Q: The target is an archaeal glutaredoxin, with this sequence: MSSVNEILAGAESDFVMFTTTVCPYCRRAKNMLDAKGLSVEEHDLSETPDLRIEVVTMTGHRTVPAIWDVRGDDPTFVGGSDDLLEYL

The starting minibinder is: SYSRRLQRQLRKLRKLRREYKKKGVKSKKEMVEIVKKMAKEIGLSEEHEKEFISLLEDLLIFIPDSQLNRWYDNIMDMFEDFLKYIDLNQ

Here is the predicted structure of the unmutated complex.
Amino acid sequence: MSSVNEILAGAESDFVMFTTTVCPYCRRAKNMLDAKGLSVEEHDLSETPDLRIEVVTMTGHRTVPAIWDVRGDDPTFVGGSDDLLEYL
Amino acid sequence: SYSRRLQRQLRKLRKLRREYKKKGVKSKKEMVEIVKKMAKEIGLSEEHEKEFISLLEDLLIFIPDSQLNRWYDNIMDMFEDFLKYIDLNQ
């Protein structure tokens, strides 16, 4: 099982988000979820380049944030900050 | 370490952040106008100001006017991250 799939399966939050240390769009995404009362588990990719490669390989999504809705039976890949804006 | 330009912009933004926090913010329109003033004072380009205002306006959709003062520091944190972000991409 991949590290990303282990993270998604183990999450106790509403959403999982992969970020970097300097990321205004990640902060906006976190703030949007918080405003809706939705929790998010964050994983900073700045210090885990192998995890970043895995996220890109799985999704084709090369930027941060990379966001999953994990409330359902199977995780749903939402996309980035703009995708989250439309999703909510 | 941060560039000299970024260091100057952050110092000035942080001063303005403290001053406007004391006054409070009453509406989303006022929040946007304050951020525009801050962007101008710190020397942000028109293109970068426009990008950050777009980020802010999209977030403000989710925040009622009555809660703006609770979100003030989060919005300013986002602004500081934005300055760091554009500095890394120059």
């Amino acid at each position: 099982m991949s590290s990303v799939n282990e993270i998604l399966a183990g999450a106790e939050s509403d959403f999982v988000m992969f970020t970097t240390t300097v990321c205004p769009y990640c902060r906006r995404a976190k703030n949007m979820l918080d405003a809706k009362g939705l929790s998010v588990e964050e994983h900073d990719l700045s210090e885990t380049p192998d995890l970043r490669i895995e996220v890109v390989t799985m999704t084709g999504h090369r930027t941060v944030p990379a966001i999953w809705d994990v409330r359902g039976d199977d995780p749903t890949f939402v996309g980035g900050s703009d995708d989250l804006l439309e999703y909510l | 370490s941060y560039s000299r330009r970024l260091q100057r912009q952050l110092r000035k933004l942080r001063k303005l952040r403290r001053e406007y926090k004391k006054k409070g913010v009453k509406s989303k329109k006022e929040m946007v106008e304050i951020v525009k003033k801050m962007a101008k004072e710190i020397g942000l380009s028109e293109e970068h100001e426009k990008e950050f205002i777009s980020l802010l306006e999209d977030l403000l959709i989710f925040i009622p006017d009555s809660q703006l003062n609770r979100w003030y520091d989060n919005i300013m944190d986002m602004f500081e991250d934005f300055l760091k972000y554009i500095d890394l991409n120059q």

A: The structures and binding effects here are model predictions, so experiments might show something different.

Q: The first round is Y85K, in the binder's helix 4. How does it fare?

A: The calculation disfavors it, so the starting design remains the current lead. Binder Tyr85 rests against the target's Pro24 and Tyr25, whereas lysine reaches only Pro24. Although binder Leu55 picks up a contact with Pro24, a flexible, charged chain probably covers these rings less well than an aromatic one.

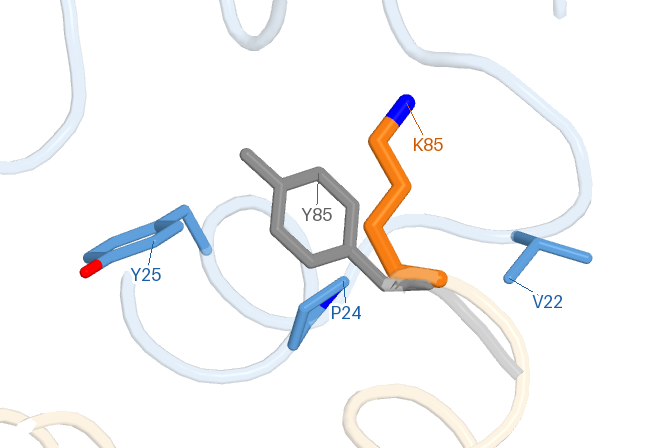
Y85K is shown with the old side chain in gray, the new one in orange, and target Val22, Pro24 and Tyr25 in blue. The close-ups each come from a single predicted structure, whose polar contacts are dashed; the text counts only contacts that most of the models share.

Q: What about L55M, in helix 3?

A: This change is favored and joins the current lead. Binder Leu55 lies against target Tyr25 and Arg28, while methionine settles against Pro24 and Tyr25. Its unbranched, flexible chain may fit those rings better. The gain comes even though binder Asp58 loses its packing against Arg28, and binder Tyr85 its contact with Tyr25.

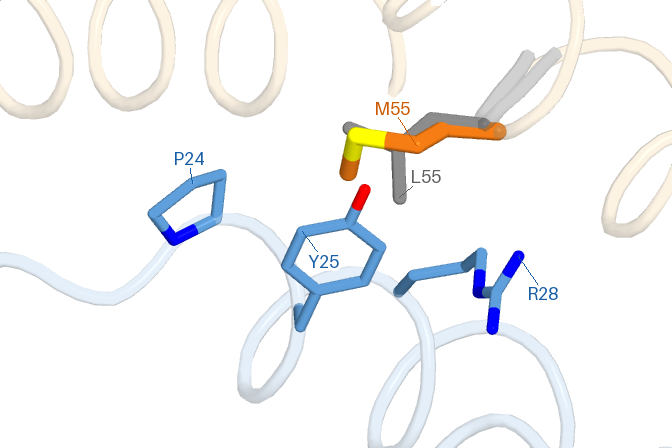
L55M is shown with target Pro24, Tyr25 and Arg28.

Q: How does L59K do, a turn further along that helix?

A: It is strongly disfavored, and Leu59 stays. The leucine sits against target Asn31 and Met32, but the lysine variant cannot be placed reliably on the target. A plausible cause is the cost of burying a charge beside the nonpolar Met32.

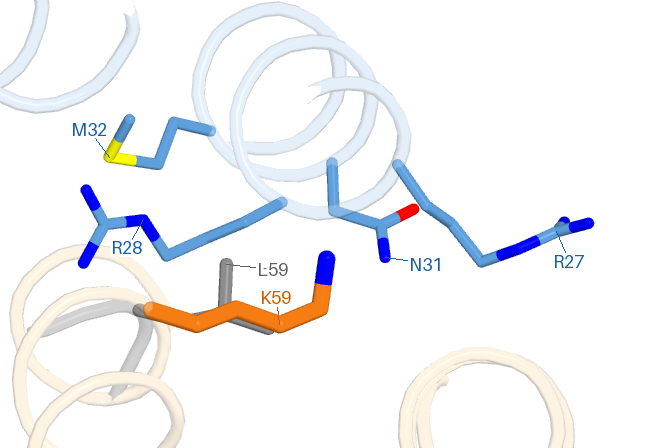
The L59K variant is laid onto the earlier design's pose, with target Arg27, Arg28, Asn31 and Met32.

Q: What happens with M55F?

A: The calculation strongly disfavors it, so Met55 is kept. Methionine fits against target Pro24 and Tyr25, while phenylalanine leaves the binding arrangement uncertain, with no dependable contacts to compare. The ring may be too bulky or rigid for a space that accepts leucine and methionine.

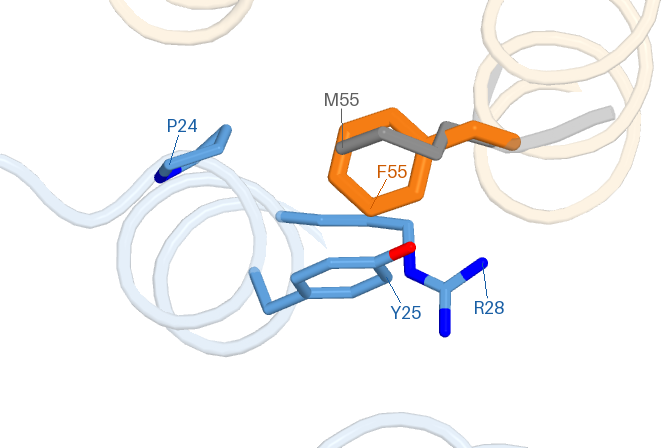
M55F appears beside target Pro24, Tyr25 and Arg28.

Q: And E51Y, also in helix 3?

A: That change is strongly disfavored and is dropped. Binder Glu51 forms a hydrogen bond with target Tyr25. Tyrosine also makes a hydrogen bond there and adds packing against the same residue, so the contacts do not explain the loss.

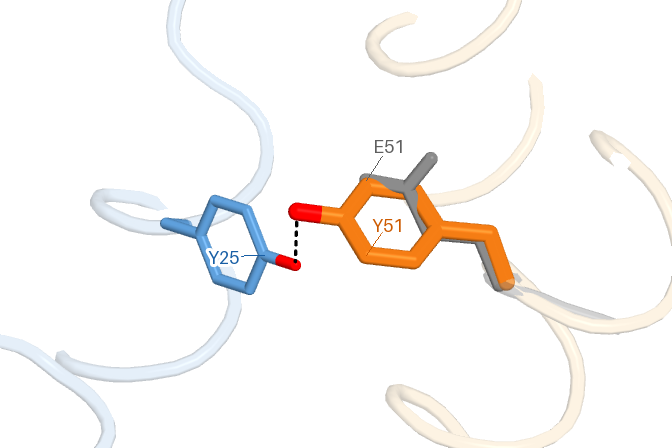
E51Y is shown next to target Tyr25.

Q: What does the calculation make of L59F?

A: It is about neutral, and the current lead keeps Leu59. Phenylalanine retains the contacts with target Asn31 and Met32 and extends to Arg28. Elsewhere, binder Asn74 gains a hydrogen bond to Asn31, while binder Met78 loses contact with target Arg27. Taken with the lysine result, this suggests that nonpolar character matters more here than exact shape.

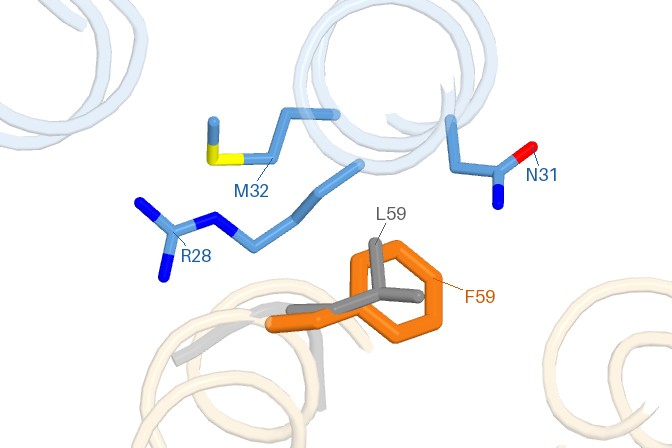
L59F is drawn with target Arg28, Asn31 and Met32.

Q: How does F62Y, further along helix 3, turn out?

A: It is disfavored, so Phe62 remains. The phenylalanine nestles among target Met32, Lys36, Leu85 and Leu88. Tyrosine keeps those neighbors and adds a hydrogen bond to the backbone of target Leu85. That bond may not repay the cost of taking a hydroxyl out of water and into a largely nonpolar patch.

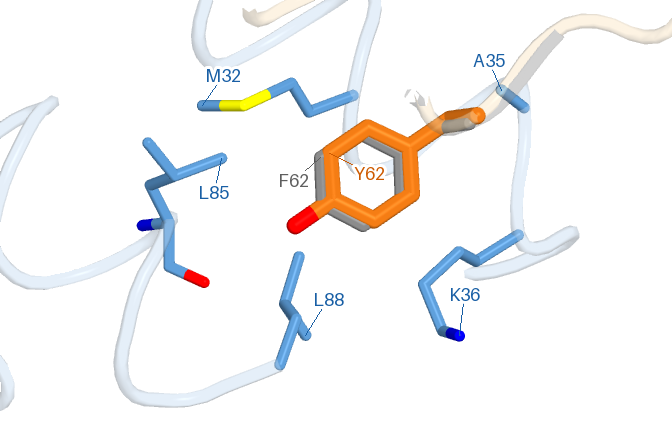
F62Y is shown among target Met32, Ala35, Lys36, Leu85 and Leu88.

Q: What comes of D81Y, in helix 4?

A: The change is strongly disfavored by the calculation and is set aside. Binder Asp81 touches target Pro24 and forms a salt bridge with Arg27. Tyrosine lies against target Val22, Pro24 and Arg27 but cannot pair with the charge, which likely explains much of the loss. Binder Asp77 also loses contact with Arg27, though binder Asn74 gains a hydrogen bond to target Asn31.

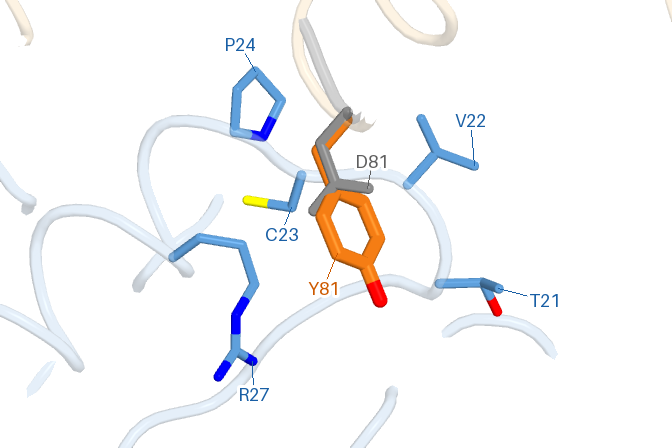
D81Y appears with target Thr21, Val22, Cys23, Pro24 and Arg27.

Q: What is the outcome for Y85W?

A: The calculation favors it, and the current lead now carries L55M/Y85W. Both the outgoing tyrosine and the new tryptophan rest on target Pro24, so no new partner accounts for the gain. The broader ring may cover the proline better, which would also fit the poorer result with lysine.

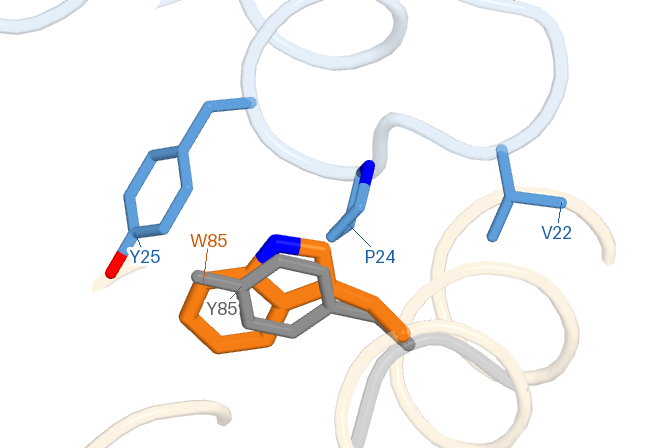
Y85W is shown with target Val22, Pro24 and Tyr25.

Q: How does F62I compare with that design?

A: Isoleucine is disfavored and is not adopted. It still meets target Met32, Lys36 and Leu85, but loses the contact that Phe62 makes with target Leu88. The shorter, branched chain seems to lack the reach for this patch.

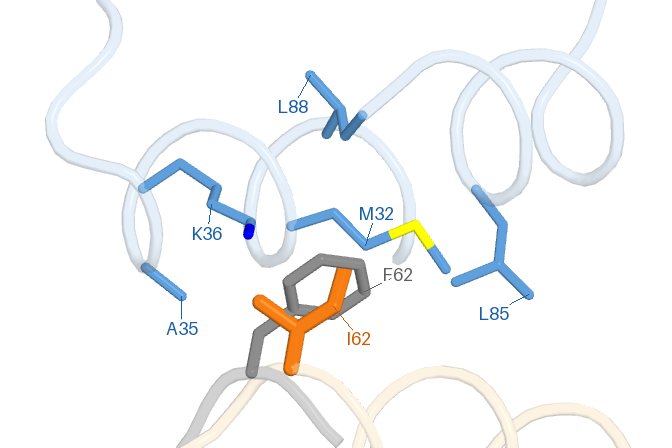
F62I is drawn among target Met32, Ala35, Lys36, Leu85 and Leu88.

Q: And F62V?

A: This too is disfavored, leaving Phe62 in place. Valine holds on to target Met32 and Lys36 but reaches neither Leu85 nor Leu88 of the target. Binder Leu59 gains a contact with target Arg28, apparently too little to make up for the uncovered leucines.

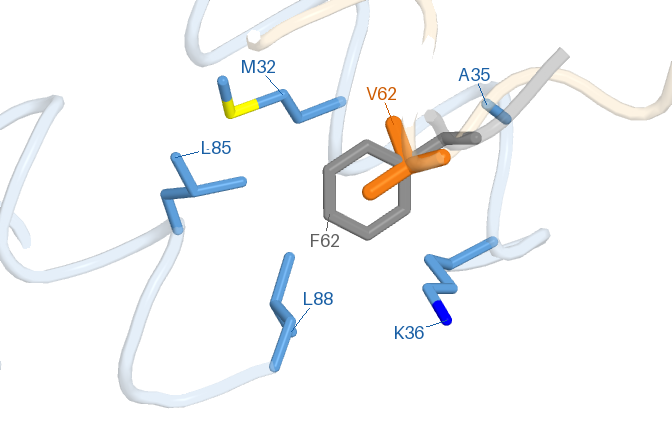
F62V appears among target Met32, Ala35, Lys36, Leu85 and Leu88.

Q: What does W71S do, in helix 4?

A: It is neither favored nor disfavored, so Trp71 stays. The tryptophan lies across target Asn31, Asp34 and Ala35, whereas serine makes no lasting contact with the target. Binder Leu59 meanwhile gains packing against target Arg28. Either that compensates, or the large ring contributes little on this fairly polar surface.

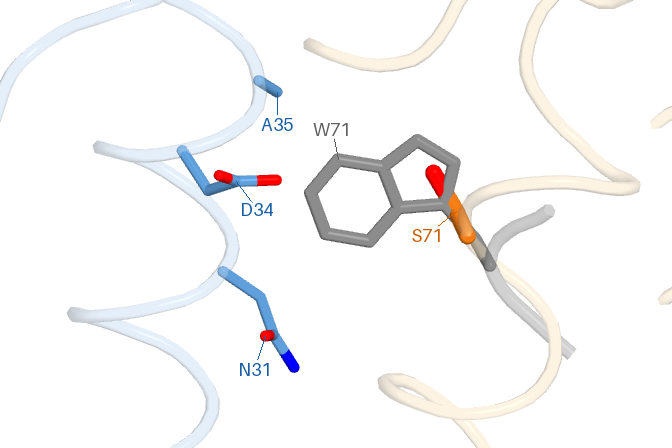
W71S is shown with target Asn31, Asp34 and Ala35.

Q: How does the round with K84G go?

A: The calculation disfavors it, and Lys84 is retained. This helix 4 lysine leans on Val22 in a target loop, which glycine hardly reaches. The loss may reflect both the missing side-chain packing and glycine's tendency to destabilize a helix.

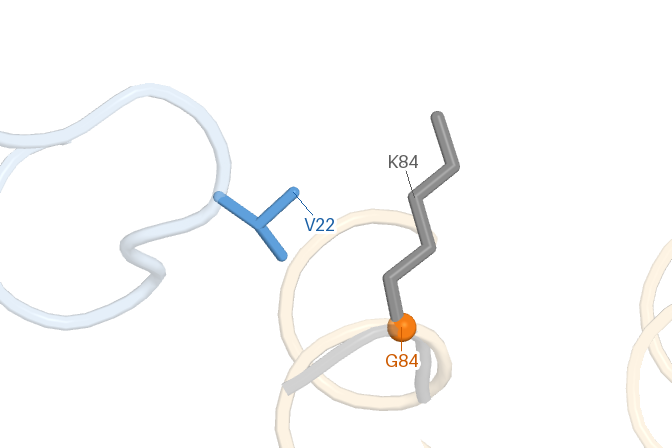
K84G is drawn beside target Val22.

Q: What about L59K, now with Trp85 present?

A: Again it is strongly disfavored and is dropped. Leucine's packing against target Asn31 and Met32 gives way to a complex with no dependable arrangement. The likely penalty for a charge here seems to persist with either aromatic residue at binder position 85.

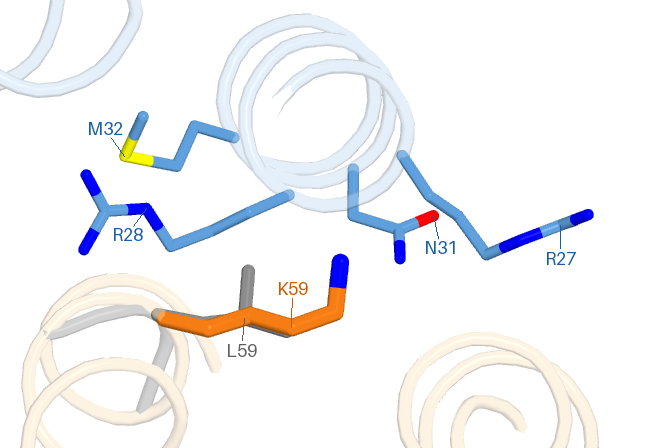
L59K is overlaid on the earlier design's pose, beside target Arg27, Arg28, Asn31 and Met32.

Q: What is the result of N74L, in helix 4?

A: Leucine is disfavored, so Asn74 stays. The asparagine only grazes target Arg27 and Asn31, and leucine only grazes Asn31. Such faint contacts explain little, though a polar side chain may suit these polar neighbors better.

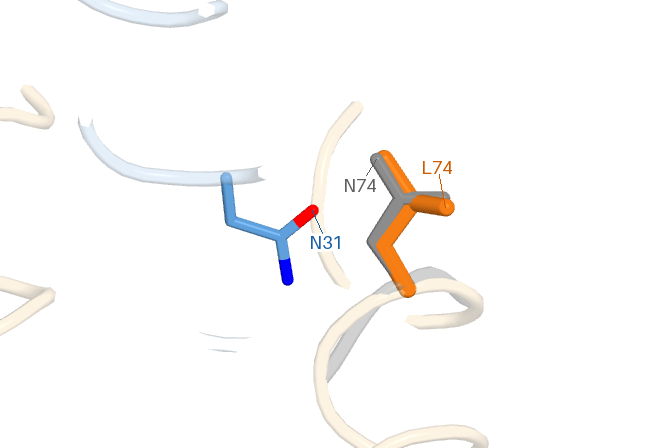
N74L is shown near target Asn31.

Q: And N74I?

A: The calculation strongly disfavors this one, and the current lead is unchanged. Like leucine, isoleucine loses the light touch on target Arg27 and just brushes Asn31, so the contacts do not explain its larger penalty. Its branching close to the backbone may sit poorly in the helix, on top of the lost polarity.

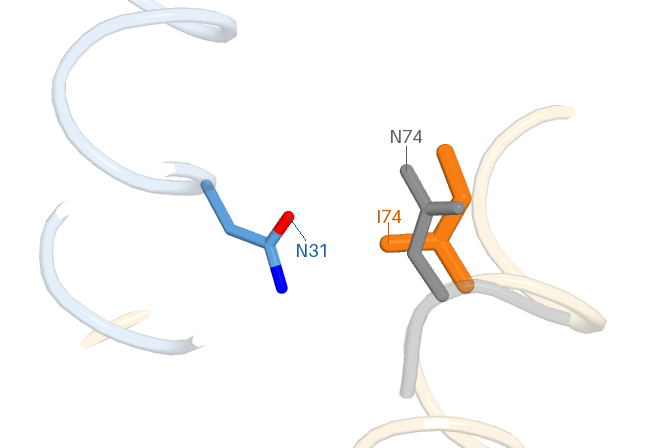
N74I appears near target Asn31.

Q: How does F62A fare?

A: It is strongly disfavored, and Phe62 is kept. In place of the ring's packing against target Met32, Lys36, Leu85 and Leu88, alanine makes only glancing contact with Met32, Ala35 and Lys36. It probably leaves the patch largely unfilled, whereas isoleucine and valine preserve some packing and cost less.

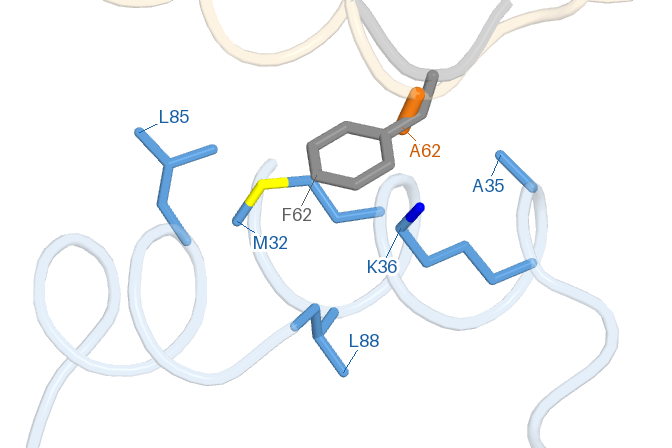
F62A is shown with target Met32, Ala35, Lys36, Leu85 and Leu88.

Q: What happens with M78Y, in helix 4?

A: Tyrosine is strongly disfavored here, so Met78 remains. Methionine lies along target Arg27 and Arg28. Tyrosine keeps both and adds Pro24, but the hydrogen bond between binder Glu51 and target Tyr25 disappears. The larger ring may shift the way the binder's helices sit on the target.

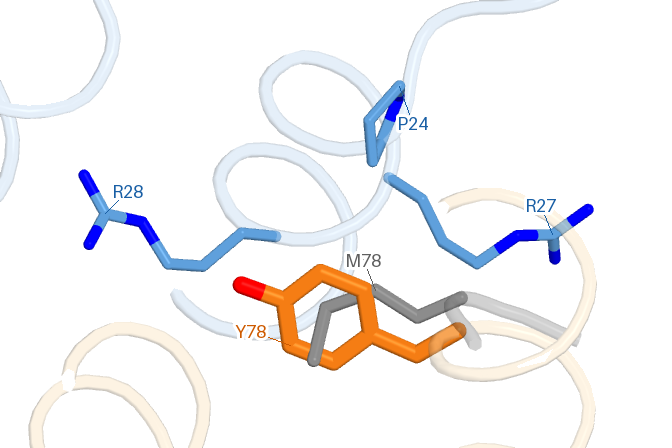
M78Y is drawn with target Pro24, Arg27 and Arg28.

Q: What about D58T, in helix 3?

A: The calculation has no clear preference, and Asp58 stays. The aspartate forms a salt bridge with target Arg28 and touches target Leu85, but it also sits near the negative charge of target Asp82. Threonine simply rests against Arg28 and Leu85. Removing an attraction and a repulsion together may roughly cancel out.

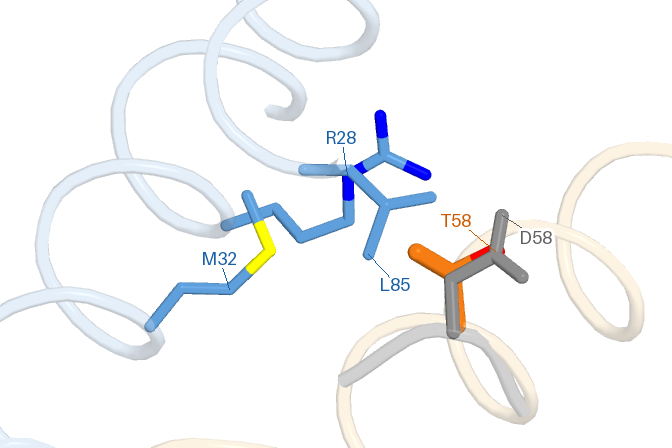
D58T is shown with target Arg28, Met32 and Leu85.

Q: Which design comes out best overall?

A: It is the one carrying L55M/Y85W, which the calculation strongly favors over the start. Its interface is predicted with confidence, and in that structure Met55 touches target Arg28 as well as Pro24 and Tyr25.

Its sequence is: SYSRRLQRQLRKLRKLRREYKKKGVKSKKEMVEIVKKMAKEIGLSEEHEKEFISMLEDLLIFIPDSQLNRWYDNIMDMFEDFLKWIDLNQ

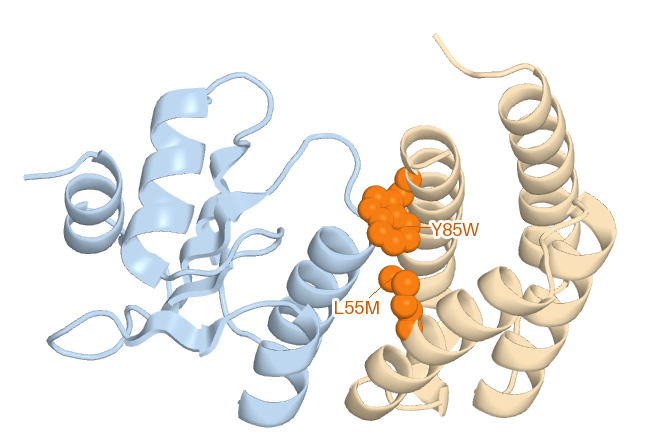
The whole final complex is shown with the target in pale blue, the binder in pale orange, and the side chains changed by L55M/Y85W as orange spheres.

Q: What does this target want from a binder?

A: The predictions favor well-fitted nonpolar side chains on two patches. Around target Val22, Pro24 and Tyr25, they prefer a flexible methionine at binder position 55, a broad tryptophan at 85, and a side chain at 84 that reaches the valine. Around target Met32, they favor leucine or phenylalanine at binder position 59, and phenylalanine at 62 to span across to the target's Leu85 and Leu88.

Among the polar residues, they favor keeping binder Asp81 paired with target Arg27, binder Glu51 hydrogen-bonded to target Tyr25, and asparagine at binder position 74. Binder Met78 is preferred to tyrosine along the target's arginines, while positions 58 and 71 appear more forgiving, accepting threonine and serine respectively.

For predicted binding, the things to avoid in the binder are lysine at 59 or 85, a smaller side chain or an added hydroxyl at 62, glycine at 84, leucine or isoleucine at 74, phenylalanine at 55, and tyrosine at 51, 78 or 81. Those tyrosines all add contacts and are still strongly disfavored, so fit and chemistry appear to matter more than how much of the target a side chain touches.